Mutations in a minibinder against a DUF465 domain-containing protein

The target was a DUF465 domain-containing protein from Sphingomonadales: MSELGHDLHALFPAQREILHALKLESAHYRFLADRHHELAQQISRIEGGLDAASDDRLEDLKKQRLTLLDEVAEMIADRQDV

The starting binder was: SPAEELRREIAAILHKEIRDVAALRRRRGDPTGNLADVLADFKRDHPAIFRGIKPEDFLEELQ

Co-folded model of the target and the binder:
């Protein structure tokens, strides 16, 4: 499993309080966290040899995961600005 | 500062992702499998995540 398959708190360890508040207050954040978890599991199964996928497909999944992380980072940044 | 910590966390995520994709491209024989090419693609496709990151410093650290 790549390090990007970790829970969002592990990827943003300095942002624990903001992530906790987002989890309680934002349905959008919870949606992103759920989608990240699903993608991370899918990528992990492919990298571990449990599921088959082309290298092109695996790259596409990793880019989709990055899009989710970008949205999470934007939500964190918006909360820091206030 | 919290903003500096966030930028460092983002940079770590990008370093890992860019290296992973470059390795996949190299494994399949893709001529755009060097780190600079992958970085250019990511910056084009995800410009917001690179906000506050200086590209020249980032590429040097990636290598």
């Amino acid at each position: 499993m790549s390090e990007l398959g970790h829970d969002l708190h592990a990827l943003f360890p300095a942002q624990r309080e903001i992530l906790h508040a987002l989890k309680l207050e934002s349905a959008h954040y919870r949606f992103l966290a759920d989608r990240h978890h699903e993608l991370a599991q899918q990528i992990s199964r492919i990298e571990g040899g449990l599921d088959a996928a082309s290298d092109d497909r695996l790259e596409d999944l990793k880019k989709q995961r990055l899009t989710l992380l970008d949205e999470v980072a934007e939500m964190i940044a918006d909360r820091q600005d206030v | 500062s919290p903003a500096e910590e966030l930028r460092r966390e983002i940079a770590a995520i990008l370093h890992k992702e860019i290296r992973d994709v470059a390795a996949l491209r190299r494994r399949r024989g893709d001529p755009t499998g060097n780190l600079a090419d992958v970085l250019a693609d990511f910056k084009r496709d995800h410009p917001a995540i690179f906000r506050g990151i200086k590209p020249e410093d980032f590429l040097e650290e990636l290598q």

All structures and outcomes here were predicted by computation, and none was tested in an experiment.

With glutamate in place of the binder's Leu6, the complex was predicted to be less stable. Leucine, in the first helix, had rested against the target's Phe12, Gln15, Ile76 and Ala77. Glutamate hydrogen-bonded to target Gln15 and the Ala14 backbone, which apparently did not repay the lost hydrophobic packing. The starting design remained the baseline.

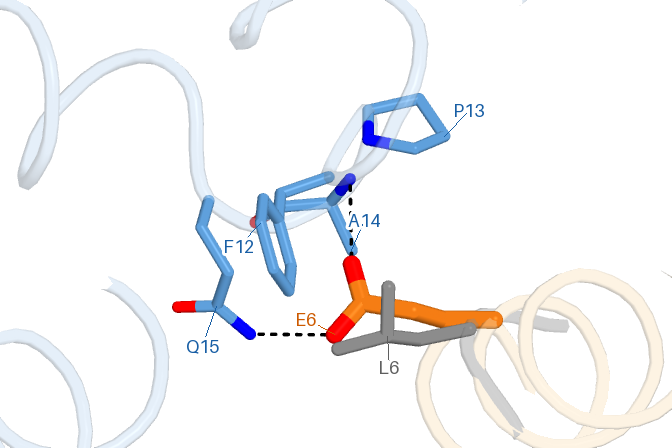
Glutamate (orange) in place of Leu6 (gray, overlaid on the new pose), with target Phe12, Pro13, Ala14 and Gln15 in blue. Dashes in these pictures mark polar contacts in a single prediction; some don't hold up in repeat predictions, and the text doesn't count them.

Glutamine in place of the binder's Glu9 was expected to weaken binding. Glutamate had lain along the target's Phe12, Pro13 and Ala14, hydrogen-bonding to Gln15 and the Ala14 backbone in that loop. Glutamine kept only the Phe12 contact, perhaps because an amide accepts hydrogen bonds less well than a carboxylate.

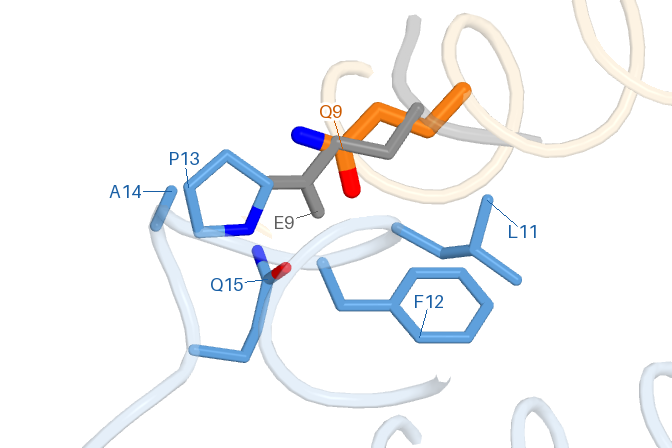
Glutamine in place of Glu9, with target residues Leu11 through Gln15.

Applied to the baseline, lysine in place of Ile49 disfavored binding in the model. Both side chains reached from a binder loop to the target's Asp70, and lysine added a salt bridge. That ion pair may not have covered the cost of taking water away from the charges.

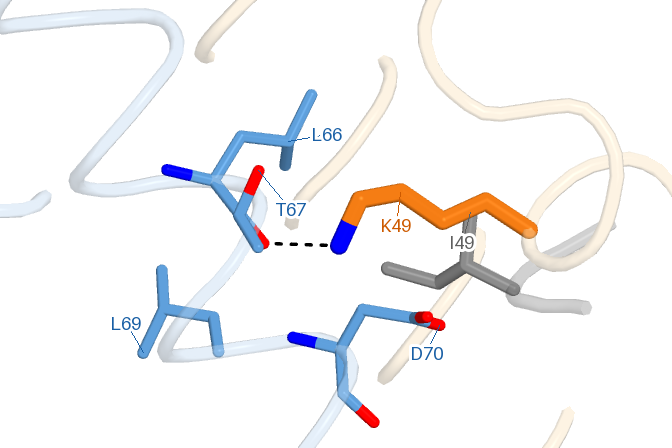
Lysine in place of Ile49, with target Leu66, Thr67, Leu69 and Asp70.

The computed guess was that tyrosine in place of the binder's Glu17 left binding about unchanged. This first-helix position gave up a salt bridge to target Arg65 and contact with Leu4, while the ring lay against target Lys62, Lys63 and Leu66. The new packing plausibly offset the loss, and the mutation was not kept.

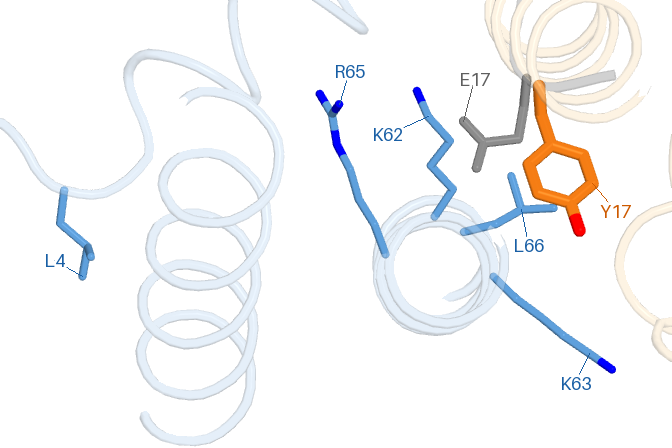
Tyrosine in place of Glu17, with target Leu4, Lys62, Lys63, Arg65 and Leu66.

Phenylalanine in place of the binder's Val21 was modelled as a probably worse binder. Valine had touched the target's Glu59, and the ring also reached Lys62 and Lys63. Along the same helix, however, binder Leu14, Lys16 and Arg28 lost packing against the target, suggesting that the bulk disturbed how the helix sat.

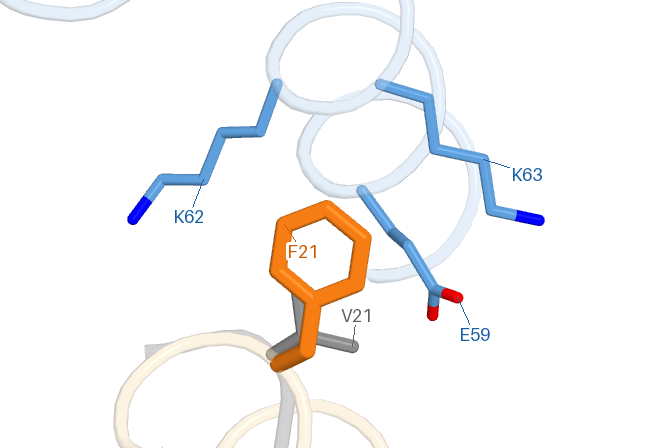
Phenylalanine in place of Val21, with target Glu59, Lys62 and Lys63.

Once the binder acquired serine in place of Arg25, the predicted complex was far less stable. Arginine had formed a salt bridge from the first helix to the target's Glu59, despite the like charge of target Lys63 nearby. Serine, short and neutral, made no lasting contact, so the missing bridge was the likely cause.

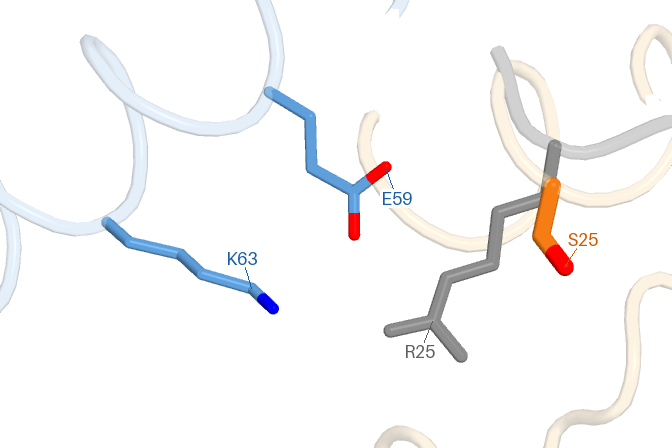
Serine in place of Arg25, with target Glu59 and Lys63.

Aspartate in place of the binder's Glu17 was expected to leave binding much as it was. The shorter acid lost packing against target Leu4 and Lys62 but still paired with Arg65, which may have sufficed. The baseline kept glutamate.

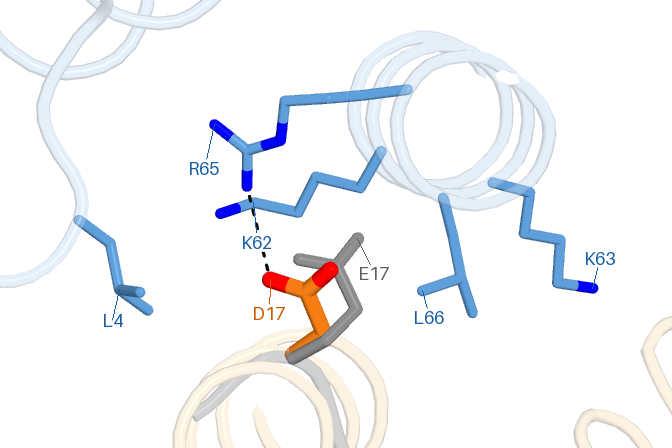
Aspartate in place of Glu17, with target Leu4, Lys62 and Arg65.

Introduced into the baseline, tyrosine in place of Arg28 strongly disfavored predicted binding. Arginine, late in the first helix, had lain against target Asp55 and Asp56 and formed salt bridges with Asp56 and Glu59. The mutant could not be placed reliably on the target, so its contacts were unknown, but a neutral ring presumably could not anchor this acidic patch.

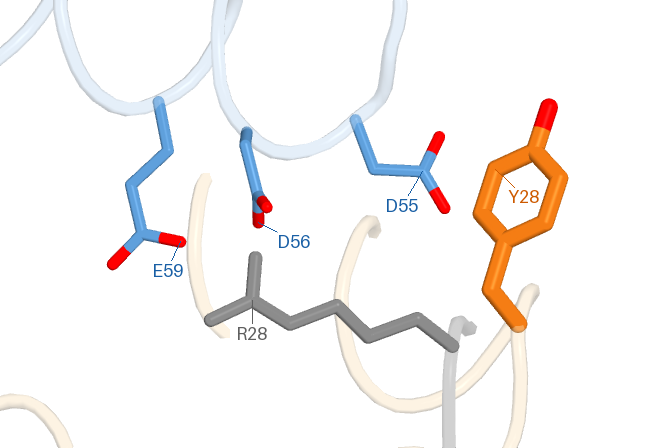
Tyrosine in place of Arg28, with target Asp55, Asp56 and Glu59.

The prediction for tyrosine in place of the binder's Arg25 was weaker binding. Tyrosine still leaned on the target's Glu59, but with a hydrogen bond where the salt bridge had been. The setback was smaller than with serine, suggesting that both reach and positive charge mattered.

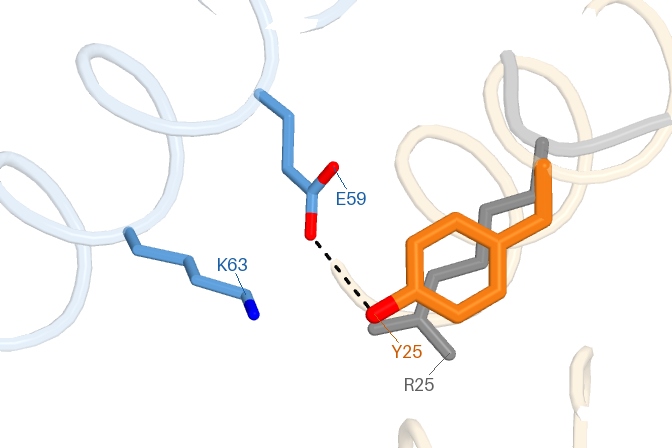
Tyrosine in place of Arg25, with target Glu59 and Lys63.

Glutamate in place of the binder's Asp41 was computed to be a probably neutral change. Aspartate, in the second helix, had made no persistent target contact. The longer glutamate formed a salt bridge with target Lys63 but also approached target Glu59, so attraction and repulsion may have cancelled. It was not carried forward.

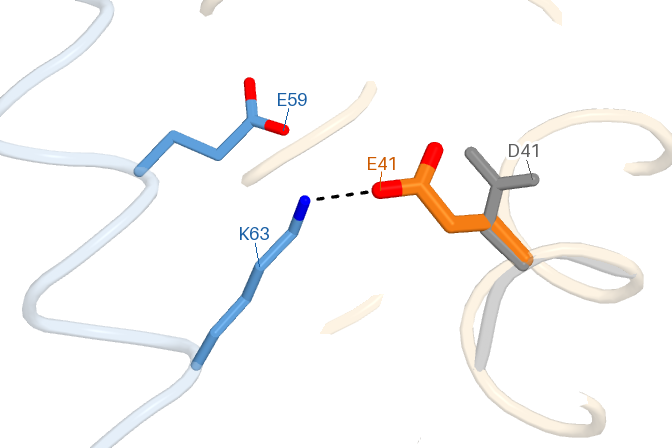
Glutamate in place of Asp41, with target Glu59 and Lys63.

With tyrosine in place of the binder's Leu24, the modelled complex was less stable. Leucine had nestled among the target's Asp55, Leu58, Glu59 and Lys62. Tyrosine kept those neighbours and added a hydrogen bond to Lys62, so its own contacts did not explain the result.

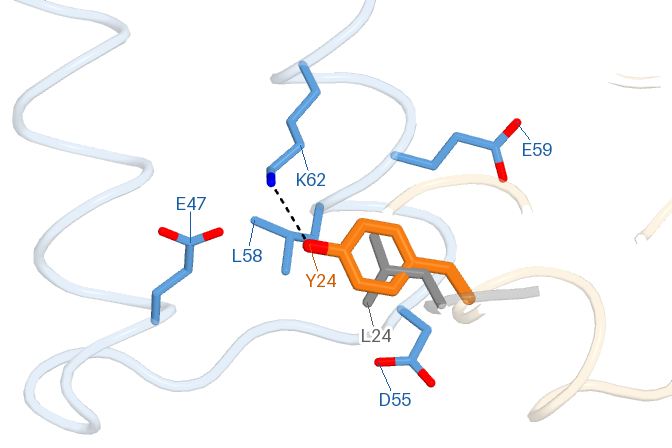
Tyrosine in place of Leu24, with target Glu47, Asp55, Leu58, Glu59 and Lys62.

Valine in place of the binder's Leu24 was expected to weaken binding. It touched target Asp55 and Leu58 but no longer reached Glu59 or Lys62. Charged residues offer their carbon stems for packing, and valine was probably too short to use these.

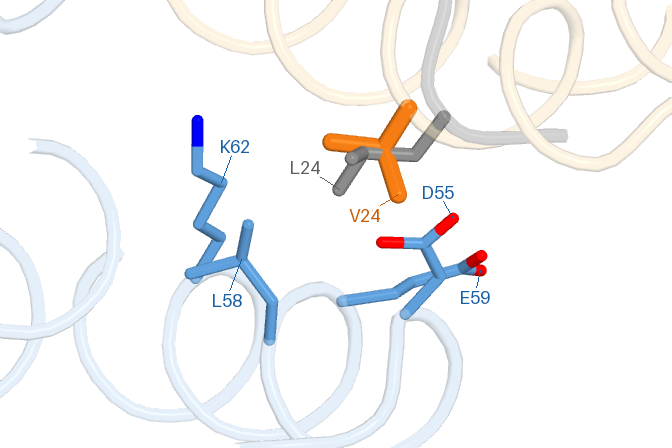
Valine in place of Leu24, with target Asp55, Leu58, Glu59 and Lys62.

Applied to the baseline, leucine in place of Ile49 favored predicted binding. Leucine retained the contact with target Asp70 and also reached Leu69, while binder Ala48 and Leu49 gained backbone hydrogen bonds with Asp70. Moving the side chain's branch away from the backbone may have let the loop settle closer. This mutant became the baseline.

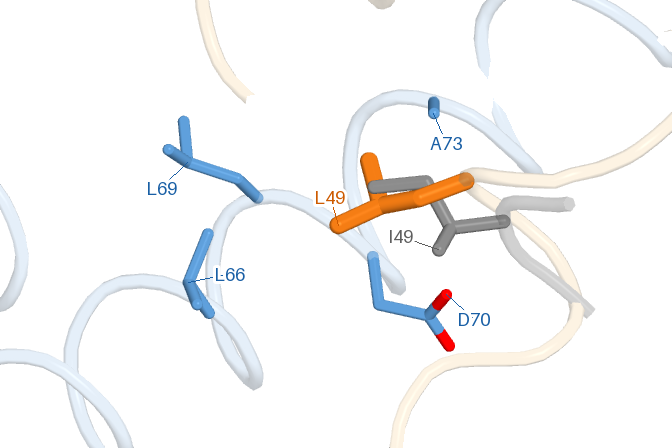
Leucine in place of Ile49, with target Leu66, Leu69, Asp70 and Ala73.

The model's guess was that alanine in place of the binder's Leu49 weakened binding. Alanine lost target Leu69 and only grazed Asp70, and the loop's backbone hydrogen bonds to Asp70 disappeared. The larger side chain seemed to help hold the loop in position, and leucine stayed.

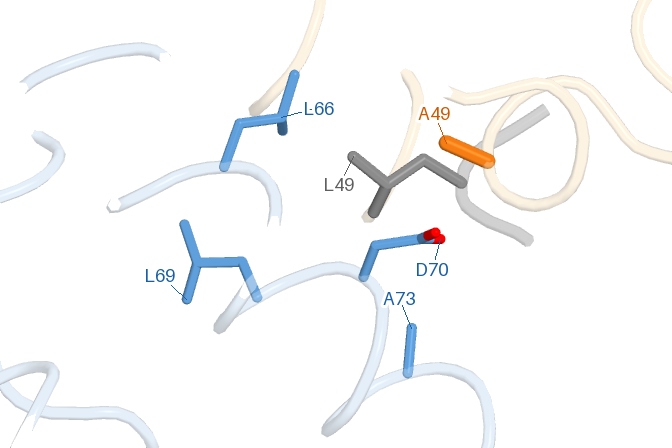
Alanine in place of Leu49, with target Leu66, Leu69, Asp70 and Ala73.

Isoleucine in place of the binder's Leu24 came out as probably neutral in the prediction. Like leucine, it touched target Asp55, Leu58, Glu59 and Lys62. Read alongside valine and tyrosine, this suggested a preference for an aliphatic side chain of leucine's size. The baseline was unchanged.

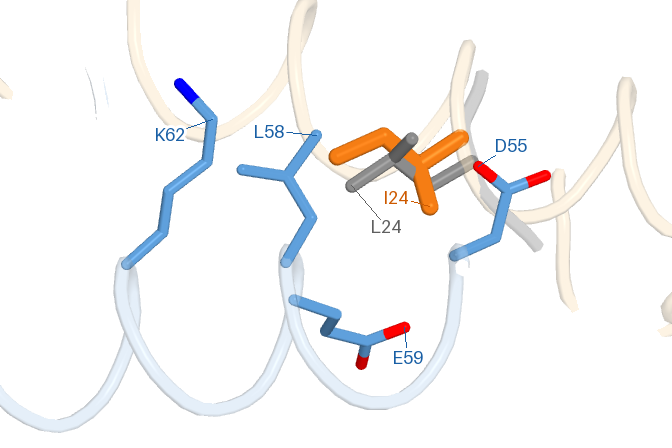
Isoleucine in place of Leu24, with target Asp55, Leu58, Glu59 and Lys62.

When the binder acquired phenylalanine in place of Leu6, the complex was predicted to be about as stable as before. The ring kept target Phe12, Gln15 and Ile76 and exchanged Ala77 for Ala73, while binder Glu9 lost its hydrogen bond to target Gln15. Covering the hydrophobic patch seemed sufficient, and the mutation was not adopted.

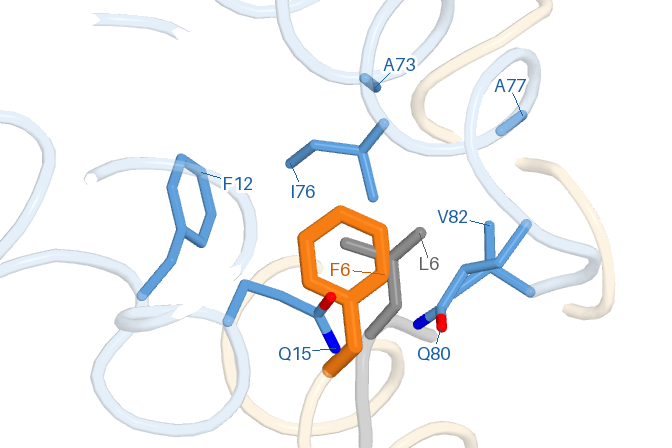
Phenylalanine in place of Leu6, with target Phe12, Gln15, Ala73, Ile76 and Ala77.

Isoleucine in place of the binder's Leu6 was expected to make little difference to binding. It lost target Ala77 but held Phe12, Gln15 and Ile76. Hydrophobic character appeared to matter more here than exact shape, and leucine remained.

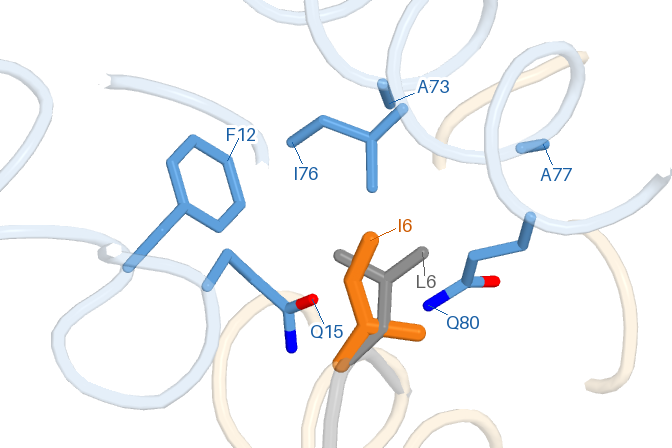
Isoleucine in place of Leu6, with target Phe12, Gln15, Ile76 and Ala77.

Added to the baseline, phenylalanine in place of His46 favored binding in the model. Histidine, in the binder's loop, had rested on target Leu66, Thr67 and Asp70, and phenylalanine extended that footprint to Lys63. A nonpolar ring probably suited Leu66 and the lysine's carbon stem better. The mutation joined Leu49 in the baseline.

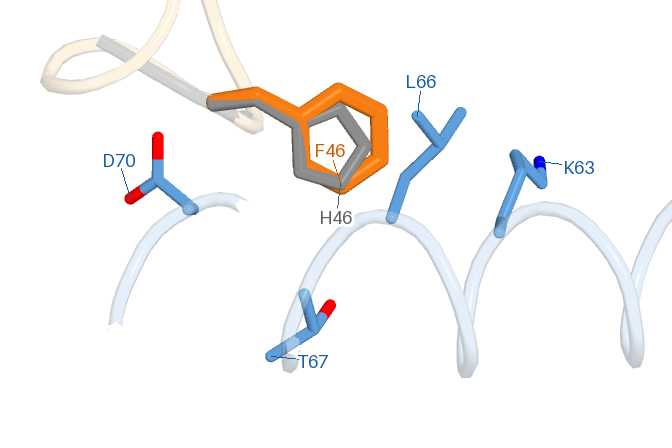
Phenylalanine in place of His46, with target Lys63, Leu66, Thr67 and Asp70.

The prediction for leucine in place of the binder's Phe58 was stronger binding. Neither residue, in the third helix, touched the target consistently, so the contacts did not explain the gain, although a change in the binder's internal packing was possible. The mutation was kept.

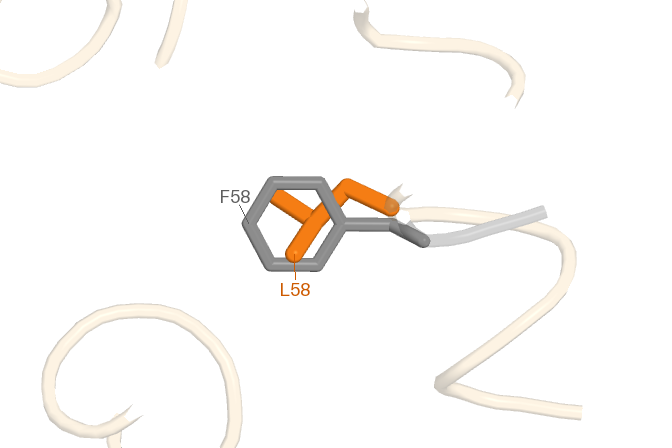
Leucine in place of Phe58, with no target residue near enough to be drawn.

The best design combined Phe46, Leu49 and Leu58, had a confidently modelled interface, and was predicted to bind far better than the start: SPAEELRREIAAILHKEIRDVAALRRRRGDPTGNLADVLADFKRDFPALFRGIKPEDLLEELQ

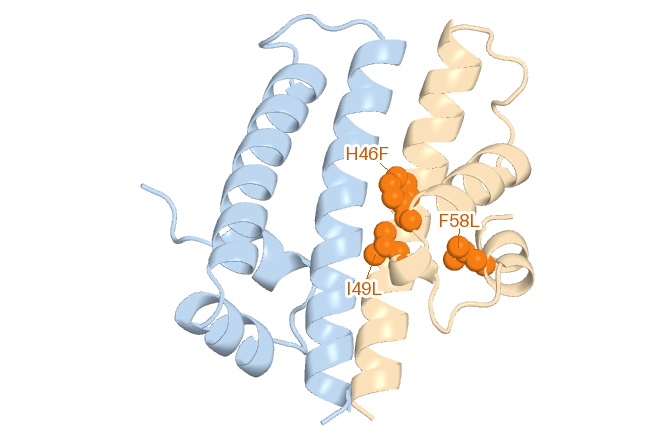
The final complex, with the target pale blue, the binder pale orange and the side chains that differ from the start as orange spheres.

Against this target, the predictions favored a binder helix with hydrophobic packing at one end and positive charge at the other. Binder position 6 suited a hydrophobic side chain against target Phe12 and Ile76, and position 9 a glutamate to hydrogen-bond with the target's Ala14 and Gln15. Arginines at binder positions 25 and 28, facing the target's acidic Asp55, Asp56 and Glu59, were the costliest to lose, and position 24 beside them suited leucine or isoleucine. In the binder's loop, the predictions favored phenylalanine at 46 over target Leu66 and leucine at 49 against target Leu69 and Asp70. Leucine was also preferred at binder position 58, away from the interface, while positions 17 and 41 tolerated the mutations tried. The binder changes to avoid, by these predictions, were removing either arginine, placing glutamate at 6 or lysine at 49, neutralizing 9, adding aromatic bulk at 21 or 24, and shortening 24 or 49.